Biochemist: What is the target?

Structural biologist: A bacterial protein of the low molecular weight phosphatase family. The site is a helix end and the loop after it, with neighbors from another loop and the C-terminus.

Biochemist: The target sequence is MKIAFISTKNAVRSIMAEAVAKKISRLALLTPEIYSAGVEPAQEVWEEVIALLKEKGYPAENLRPKGVDSIPYDQVDVLITLSPEARDRCPYSEGHMRREHWVLEEPSSMKREELSRLLEQIENLVRNLFKIS

The starting antibody Fv is VH: QVQLQESGPGLVKPSETLSLTCTVSGGSLSDYSLTWIRQPPGKGLEWIGYILPGIGAKYNPSLKSRVTISVDTSKSQFSLKLSSVTAADTAVYYCATLSYTQYTTRGGLYVWGHGTTVTVSS VL: DIQMTQSPSSVSASVGDRVTITCRASQGSYSYLAWYQQKPGKAPKLLIYAASTLQSGVPSRFSGSGSGTDFTLTISSLQPEDFATYYCQQAYGGRYTFGQGTKVEIK

In silico complex, binder last:
């Protein structure tokens, strides 16, 4: 099963979702292929996001912003959009068995505490995606 | 390295609730899948369930209606409750862990407690 | 549900013998297959994980092979400390299932 998390910049929201989904699926003995991308990818993942993910014990190595063209977009089974721009700009594909939109605050002025709450929100959404509870 | 120790009553009356605790030392509970496994006398191993702290739990479908696994992070413990027990629930009960960061073994359980025997008898 | 069937249920062998234990999954396990050794009164000890990877500290006479639904544990030259019960275990699909065990006894 291929799952993709798409946001605008692939620097905060979809990066967090990728890292959380990788850890949770491994601990739950699930084997999805996890991807993330941006419709307008940034140059770098936020340093504060990397630091927060490491502090919380999530995988943070090799997380980089990338465009939709760098992932197997048309072969993704589950597409999750994390920003209004991603929701509006991601084309429908016949391969997408499930498509969802998660309403998440844009991080443009978030400080560490707000990023931590965003991560917690994403943890809850990912847990529900894997039906853990 | 993480170490595990089971504790709880060795004798439980039929129809009552079996309650066990596993004490975890040498690691943060949030880095582990925290697992319960049992072994009836002279028989094989049976998976009961696991919990991902702060995330959720998964149970053996054959036991799901009677089992609850919980975590107490302040005490570095996780617990098993099995309701409405019968003689068939007599077994050695083990706790075990799977680490994401150090022991990603595709479900291979490296760290086990010593086991505690629970007998269900009137 | 995936079921695990081990064979044989027991084997009587001498020190130095080659012992082979097989494990069949009812569905593919995708290398989510482990082997354990258990001695009386002790917790199981992980020998092999990911079907063929030897756990640290386990002697090289132990080896695992197989893929898909059929898996094998081999002890190339049985030692006195190897008399025990052996279990296979799968974990694919987010559930653990153990085989019923194989007892290795001294002849």
């Amino acid at each position: 099963m291929k799952i993709a998390f798409i946001s605008t910049k692939n620097a905060v929201r979809s990066i967090m979702a990728e890292a959380v989904a990788k850890k949770i699926s491994r601990l739950a003995l699930l084997t999805p292929e996890i991807y993330s991308a941006g419709v307008e990818p940034a140059q770098e993942v936020w340093e504060e996001v990397i630091a927060l993910l490491k502090e919380k014990g999530y995988p943070a190595e090799n997380l980089r912003p990338k465009g939709v063209d760098s992932i197997p977009y048309d072969q993704v089974d589950v597409l999750i959009t994390l920003s209004p721009e991603a929701r509006d700009r991601c084309p429908y594909s016949e391969g997408h068995m499930r498509r969802e939109h998660w309403v998440l605050e844009e991080p443009s002025s978030m400080k560490r505490e707000e990023l931590s709450r965003l991560l917690e929100q994403i943890e809850n959404l990912v847990r529900n995606l894997f039906k853990i509870s | 390295q993480v170490q595990l120790q089971e504790s709880g009553p060795g004798l439980v009356k039929p129809s009552e609730t079996l309650s066990l605790t596993c004490t975890v030392s040498g690691g943060s509970l949030s880095d582990y899948s925290l697992t319960w496994i049992r072994q009836p006398p002279g028989k094989g191993l049976e998976w009961i369930g696991y919990i991902l702290p702060g995330i959720g739990a998964k149970y053996n479908p054959s036991l799901k209606s009677r089992v609850t696994i919980s975590v107490d992070t302040s005490k570095s413990q996780f617990s098993l409750k099995l309701s409405s027990v019968t003689a068939a629930d007599t077994a050695v009960y083990y706790c075990a862990t799977l680490s994401y960061t150090q022991y990603t073994t595709r479900g291979g359980l490296y760290v086990w407690g010593h086991g505690t025997t629970v007998t269900v008898s009137s | 549900d995936i079921q695990m069937t081990q064979s044989p249920s027991s084997v009587s062998a001498s020190v130095g013998d080659r012992v082979t234990i097989t494990c069949r999954a009812s569905q593919g396990s995708y290398s989510y297959l482990a082997w354990y050794q258990q001695k009386p009164g002790k917790a199981p000890k992980l020998l092999i994980y990911a079907a063929s990877t030897l756990q640290s500290g386990v002697p090289s006479r132990f080896s695992g092979s197989g893929s898909g639904t059929d898996f094998t544990l081999t002890i190339s030259s049985l030692q006195p400390e190897d008399f025990a019960t052996y279990y296979c275990q799968q974990a694919y699909g987010g559930r653990y299932t153990f085989g019923q065990g194989t007892k290795v006894e001294i002849k």

Structural biologist: We number sequentially along each chain, with HC for heavy and LC for light. All structures and changes in binding here are predictions, not measurements.

Biochemist: The first variant combines HC Leu52Trp and HC Tyr100Leu. What do the original residues touch?

Structural biologist: Leu52 rests on target Leu27 and Ala28, and Tyr100 on target Lys23, Arg26, Leu27 and Pro59. The pair is strongly disfavored by the calculation. No reliable pose emerges. Tryptophan may be too bulky, or leucine too small to replace the ring, but the effects cannot be separated.

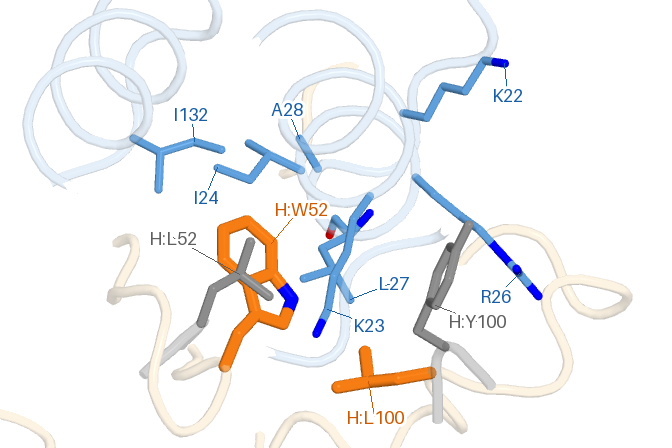
HC Leu52Trp and Tyr100Leu near target Lys23, Arg26, Leu27 and Ala28, with old side chains gray, new ones orange and target residues blue. Dashes in these pictures mark polar contacts in a single prediction; the text follows the consensus of the predictions, so the two can differ.

Biochemist: What about HC Leu98Phe?

Structural biologist: Leu98, in CDR-H3, only grazes target Arg26, Leu27 and Leu29. The modelled interface improves, making this the incumbent, our best design so far. Phe98 packs against both leucines, and HC Tyr100 gains a hydrogen bond to target Arg26. The larger ring probably fills hydrophobic space that leucine leaves open.

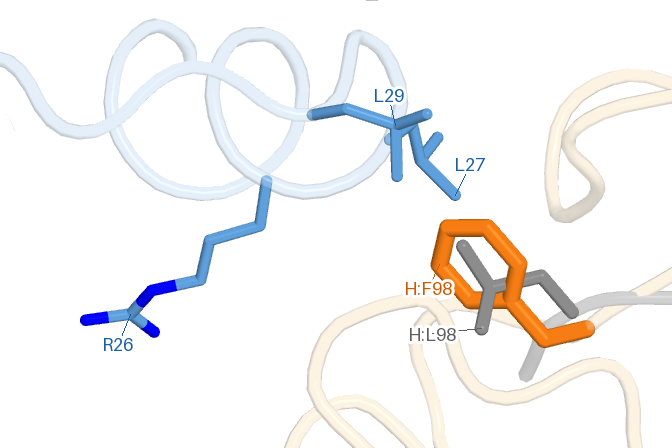
HC Leu98Phe with target Arg26, Leu27 and Leu29.

Biochemist: And HC Gly107Leu on that background?

Structural biologist: Gly107 just brushes target Leu29. The modelled interface is about as good as before, so the incumbent stays. Leu107 and HC Phe98 both now lean on target Arg26, but HC Tyr100 loses its hydrogen bond to that arginine. Gain and loss may cancel.

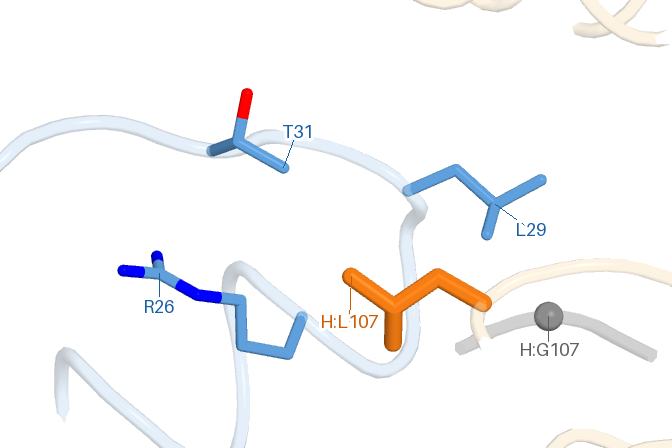
HC Gly107Leu with target Arg26, Leu29 and Thr31.

Biochemist: Suppose HC Gly107Leu comes together with HC Ser33Asn.

Structural biologist: Ser33 hydrogen-bonds to the backbone of target Leu27, while Gly107 skims target Leu29. This variant is favored by the calculation, and both substitutions carry forward. Asn33 keeps the backbone bond and Leu107 packs on target Arg26 and Leu29, though LC Ala91 loses its contact with Leu29. Since Leu107 alone is neutral, asparagine appears to make the difference here, perhaps by bonding at a distance that lets the leucine settle.

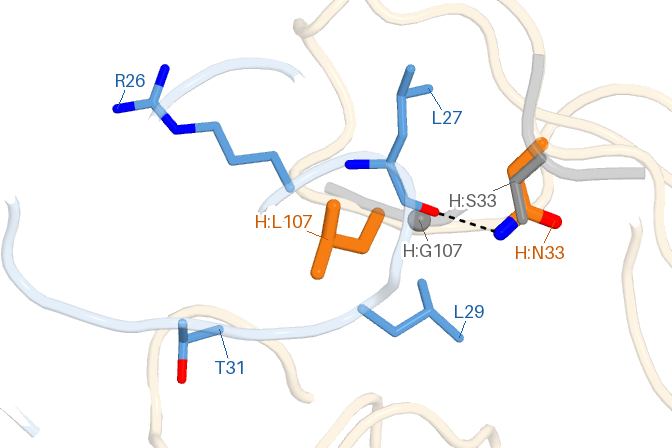
HC Ser33Asn and Gly107Leu with target Arg26, Leu27, Leu29 and Thr31.

Biochemist: How does HC Tyr110His with LC Gly93Arg fare?

Structural biologist: Tyr110 has no consistent target contact, and Gly93 lies at the fringe of target Leu29 and Leu30. The calculation is essentially indifferent, and neither is kept. His110 remains out of contact and Arg93 remains marginal, so both probably sit too far out to matter much.

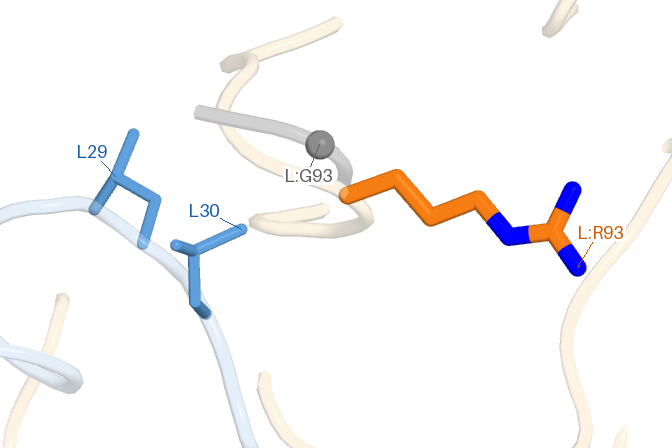
LC Gly93Arg with target Leu29 and Leu30.

Biochemist: What happens with HC Tyr32Asn and HC Arg106Lys?

Structural biologist: Tyr32 makes glancing contact with target Leu27, and Arg106 has no stable partner on the target. The modelled interface improves, and this becomes the incumbent. Neither new residue engages the target any further. Elsewhere, HC Ile55 recovers a backbone hydrogen bond to target Arg127, seen in the starting design, and lets go of target Ile132. The contacts do not really explain the gain, and neither substitution can be credited alone.

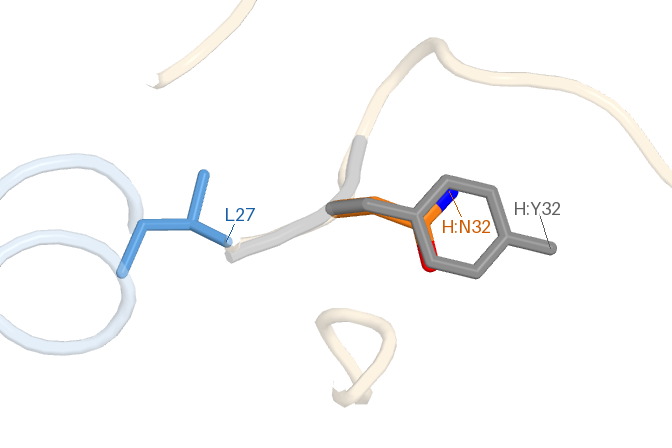
HC Tyr32Asn with target Leu27.

Biochemist: Take HC Lys58Val, in CDR-H2.

Structural biologist: Lys58 makes no lasting contact with the target. The substitution is disfavored by the calculation. Val58 packs on target Ile132, HC Ala57 and Gln102 form hydrogen bonds to the backbone of target Ser133 and Ala60 respectively, and LC Tyr32 reaches target Leu29. However, HC Tyr50 loses its bond to target Ala28 and its packing on Leu29, and HC Leu52 leaves Ala28. Contacts at the rim apparently cannot repay losses at the center.

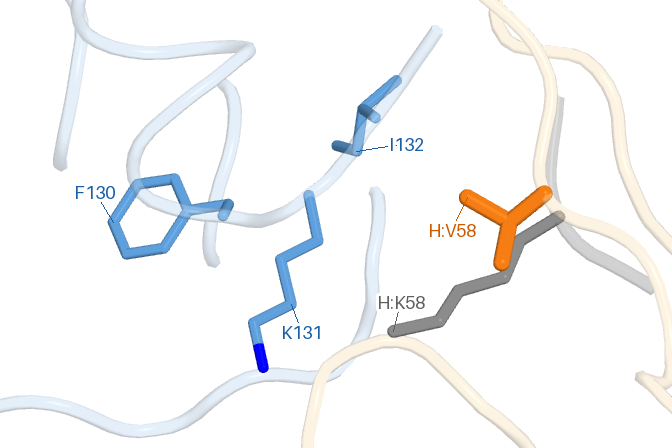
HC Lys58Val with target Phe130, Lys131 and Ile132.

Biochemist: And HC Tyr50Lys alongside LC Arg95Lys?

Structural biologist: Tyr50 hydrogen-bonds to the backbone of target Ala28 and packs on Ala28 and Leu29, while Arg95 scarcely reaches Leu29. The modelled interface deteriorates. Lys50 preserves both Ala28 interactions but misses Leu29, and Lys95 stays peripheral. HC Ile55 trades its bond to target Arg127 for bonding and packing with Ile132, and HC Gln102 leaves target Pro59. A flexible lysine probably cannot supply the ring's broad surface, although the light-chain change may contribute.

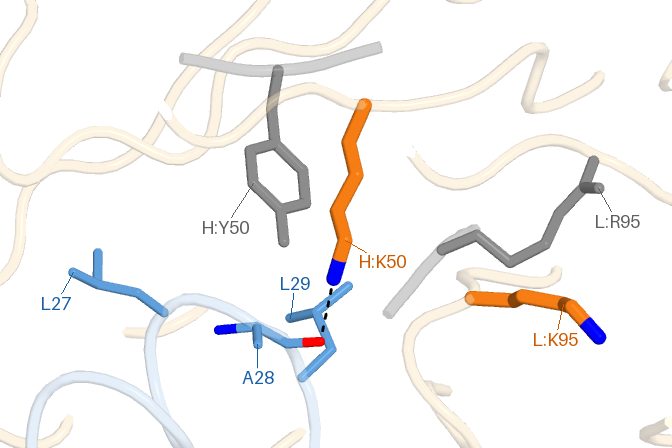
HC Tyr50Lys and LC Arg95Lys with target Leu27, Ala28 and Leu29.

Biochemist: What does HC Leu52Ile do?

Structural biologist: Leu52 sits against target Leu27 and Ala28. The modelled interface holds roughly level, and the incumbent keeps leucine. Ile52 makes the same contacts, while HC Ile55 picks up target Ile132. An aliphatic side chain of equal size seems to fit despite its different branching.

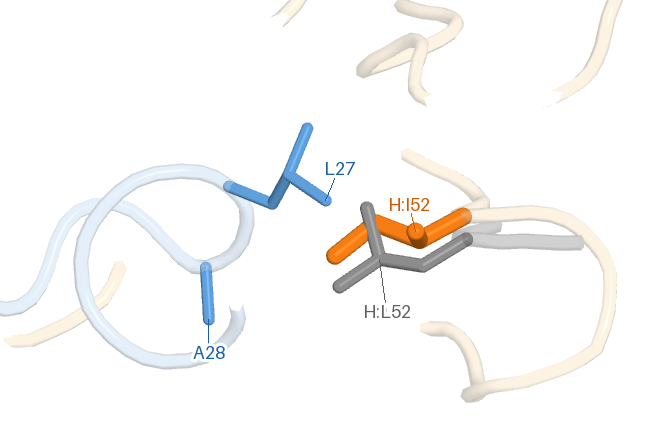
HC Leu52Ile with target Leu27 and Ala28.

Biochemist: How about HC Tyr50Val by itself?

Structural biologist: This removes the tyrosine that bonds to target Ala28 and covers Ala28 and Leu29. The modelled interface deteriorates sharply, with no trustworthy pose left to inspect. Valine is short and has no polar group in its side chain, so it presumably supplies neither the reach nor the hydrogen bond, which even lysine retains.

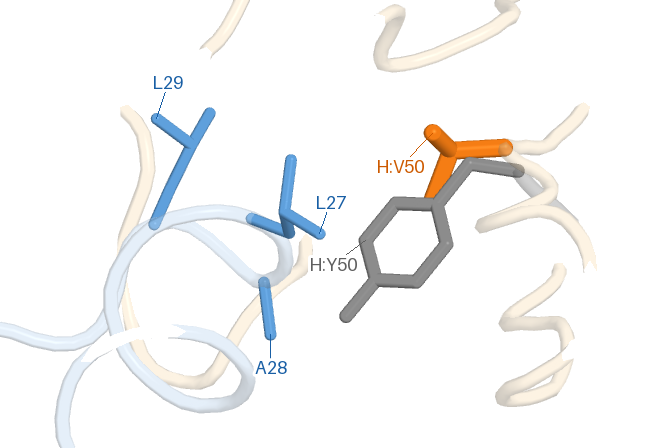
HC Tyr50Val with target Leu27, Ala28 and Leu29.

Biochemist: And HC Leu52Phe?

Structural biologist: Again the starting point is leucine against target Leu27 and Ala28. Phenylalanine is heavily disfavored by the calculation. It still touches both, HC Ile55 gains target Ile132, and HC Gln102 loses target Pro59. Those small shifts hardly account for the drop. With isoleucine tolerated and the tryptophan variant also disfavored, I infer that the space is too tight for an aromatic ring.

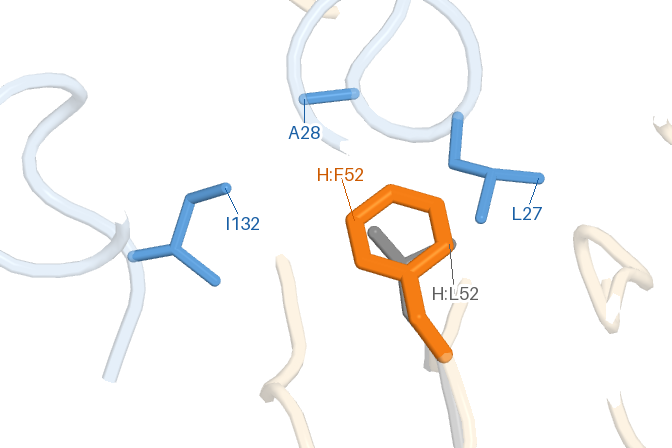
HC Leu52Phe with target Leu27, Ala28 and Ile132.

Biochemist: In the light chain, what about LC Tyr32Phe with LC Tyr96Gly?

Structural biologist: Tyr32 lies on target Thr31, and Tyr96 on target Leu29. The calculation finds little difference, so the incumbent stands. Gly96 nearly loses Leu29, but Phe32 moves onto it, possibly compensating. HC Tyr100 gains a backbone hydrogen bond to target Lys23, HC Gln102 swaps target Pro59 for Gly57, and HC Ile55 loses its bond to target Arg127. This side of the interface seems adaptable.

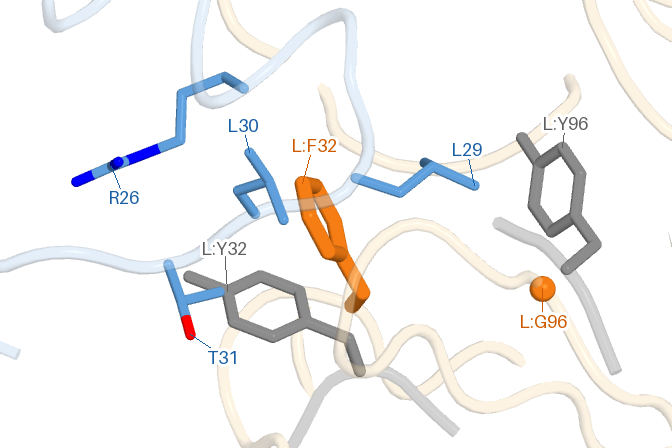
LC Tyr32Phe and Tyr96Gly with target Arg26, Leu29, Leu30 and Thr31.

Biochemist: Suppose HC Leu52Phe is paired with HC Ile55Leu.

Structural biologist: Leu52 contacts target Leu27 and Ala28. Ile55 packs on target Ile24 and Arg127 and makes a backbone hydrogen bond to the latter. The modelled interface deteriorates greatly. Phe52 holds only Leu27, while Leu55 packs on target Ala28, Arg127 and Phe130 without the bond. HC Asp31 stops packing on target Lys23, and HC Gln102 on Pro59. Phe52 alone is already very costly, so we learn only that Leu55 does not rescue it.

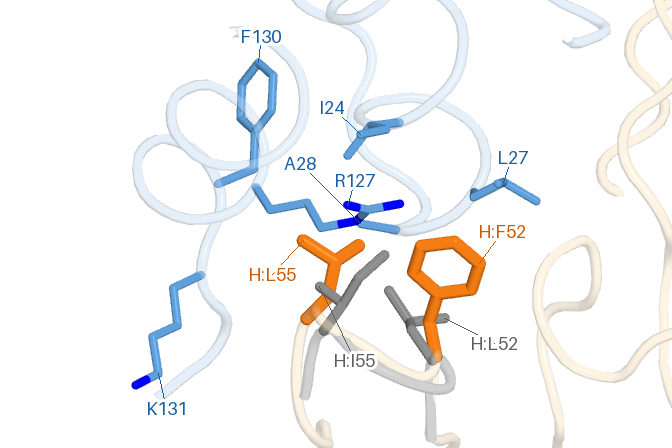
HC Leu52Phe and Ile55Leu near target Ile24, Leu27, Ala28, Arg127 and Phe130, with the earlier binder superposed on the variant's pose.

Biochemist: What of HC Tyr50His plus HC Tyr100Arg?

Structural biologist: Tyr50 bonds to target Ala28 and packs there and on Leu29, while Tyr100 spans target Lys23, Arg26, Leu27 and Pro59. The calculation strongly disfavors this variant. It yields no dependable pose. Histidine may fall short of Ala28, and arginine would bring positive charge beside Lys23 and Arg26. Either could be responsible.

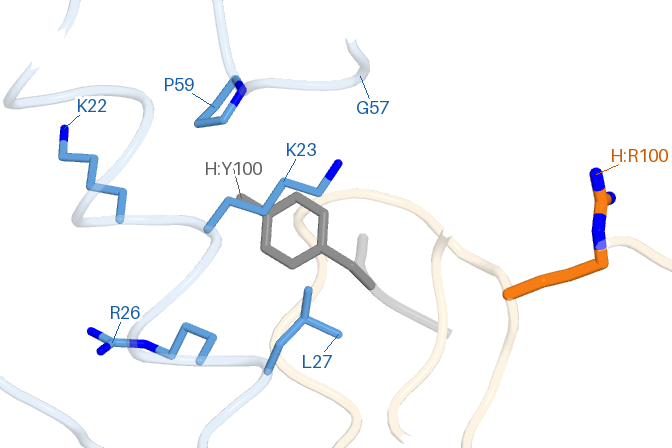
HC Tyr100Arg near target Lys23, Arg26, Leu27 and Pro59, with the variant superposed on the earlier design's pose.

Biochemist: And HC Asn33Ser with LC Gly93Ser?

Structural biologist: Asn33 bonds to the backbone of target Leu27, and Gly93 is barely within reach of target Leu29 and Leu30. Here the modelled interface deteriorates severely. The binder shifts, Ser33 has no persistent contact, and Ser93 bonds to the backbone of target Phe130. HC Asp31 loses its packing on target Lys23, and HC Ile55 loses target Ile24 and the Arg127 bond. Since position 93 accepts arginine in another variant, I suspect the loss of asparagine, though it is not isolated.

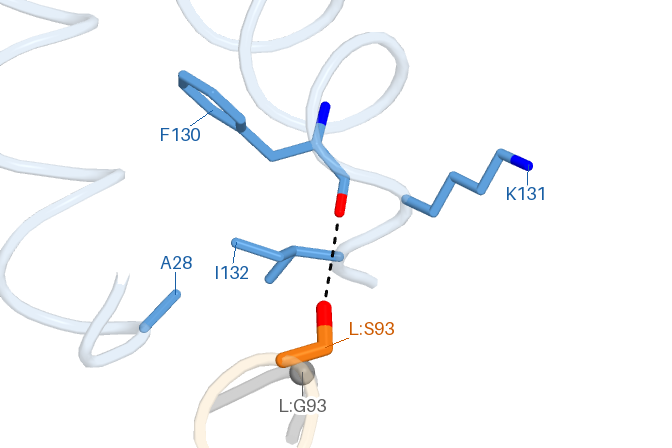
LC Gly93Ser near target Ala28, Phe130, Lys131 and Ile132, with the earlier binder superposed on the variant's pose.

Biochemist: What if HC Asn33Ser accompanies HC Phe98Thr?

Structural biologist: Asn33 supplies the bond to target Leu27, and Phe98 covers target Leu27 and Leu29. The combination is disfavored by a wide margin. The pose moves, with Ser33 merely packing on Leu27 and Thr98 reaching only Leu29. HC Ala57 and Lys58 bond to the backbone of target Ser133 and Lys131 respectively, and LC Tyr32 meets Leu29. Meanwhile HC Tyr50 loses its Ala28 bond and Leu29 packing, and HC Leu52 loses Ala28. Shrinking both side chains probably loosens the central grip.

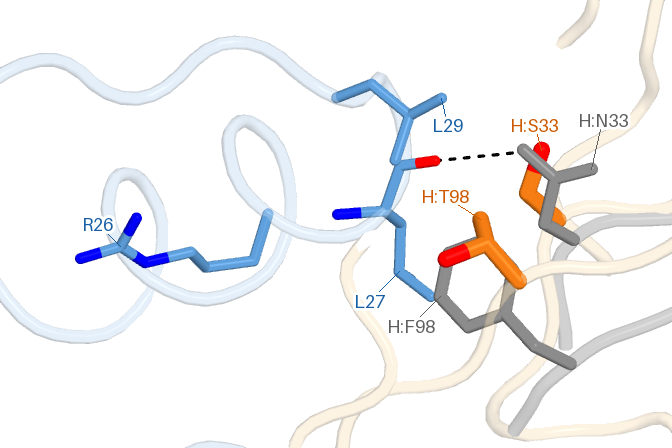
HC Asn33Ser and Phe98Thr with target Arg26, Leu27 and Leu29.

Biochemist: Which design is best overall?

Structural biologist: The one carrying HC Tyr32Asn, Ser33Asn, Leu98Phe, Arg106Lys and Gly107Leu, with the light chain unchanged. The calculation strongly favors it over the start and predicts its interface with confidence.

Its sequence is VH: QVQLQESGPGLVKPSETLSLTCTVSGGSLSDNNLTWIRQPPGKGLEWIGYILPGIGAKYNPSLKSRVTISVDTSKSQFSLKLSSVTAADTAVYYCATFSYTQYTTKLGLYVWGHGTTVTVSS VL: DIQMTQSPSSVSASVGDRVTITCRASQGSYSYLAWYQQKPGKAPKLLIYAASTLQSGVPSRFSGSGSGTDFTLTISSLQPEDFATYYCQQAYGGRYTFGQGTKVEIK

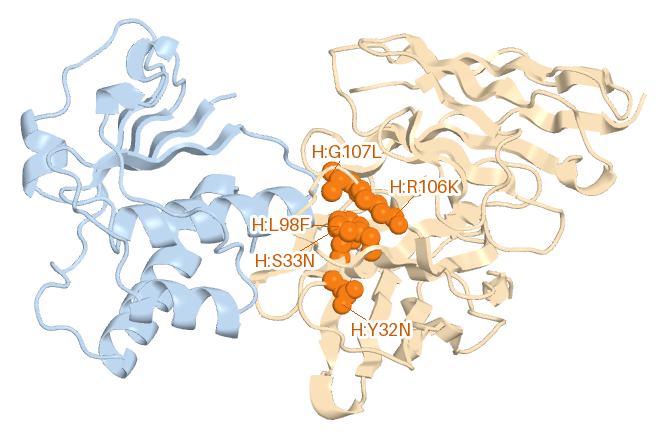
The final complex, with the target pale blue, the binder pale orange and side chains that differ from the start as orange spheres.

Biochemist: So what does this target want from a binder?

Structural biologist: The predictions favor hydrophobic cover for target Leu27, Ala28 and Leu29, combined with hydrogen bonds to the backbone there. That means tyrosine at HC 50, phenylalanine at HC 98, leucine or isoleucine at HC 52, and asparagine at HC 33 together with leucine at HC 107. Around that center, HC Asp31 forms a salt bridge with target Lys23, HC Ile55 meets target Ile24 and Arg127, and HC Tyr100 spans the helix and Pro59, although none of these is varied alone. LC Gly94 bonds to target Leu29 backbone to backbone, while the light-chain side chains look more forgiving.

The predictions argue against aromatic bulk at HC 52, replacing HC Tyr50, returning to serine at HC 33 in the combinations tried, and gaining contacts at the target's C-terminus at the expense of Ala28 and Leu29.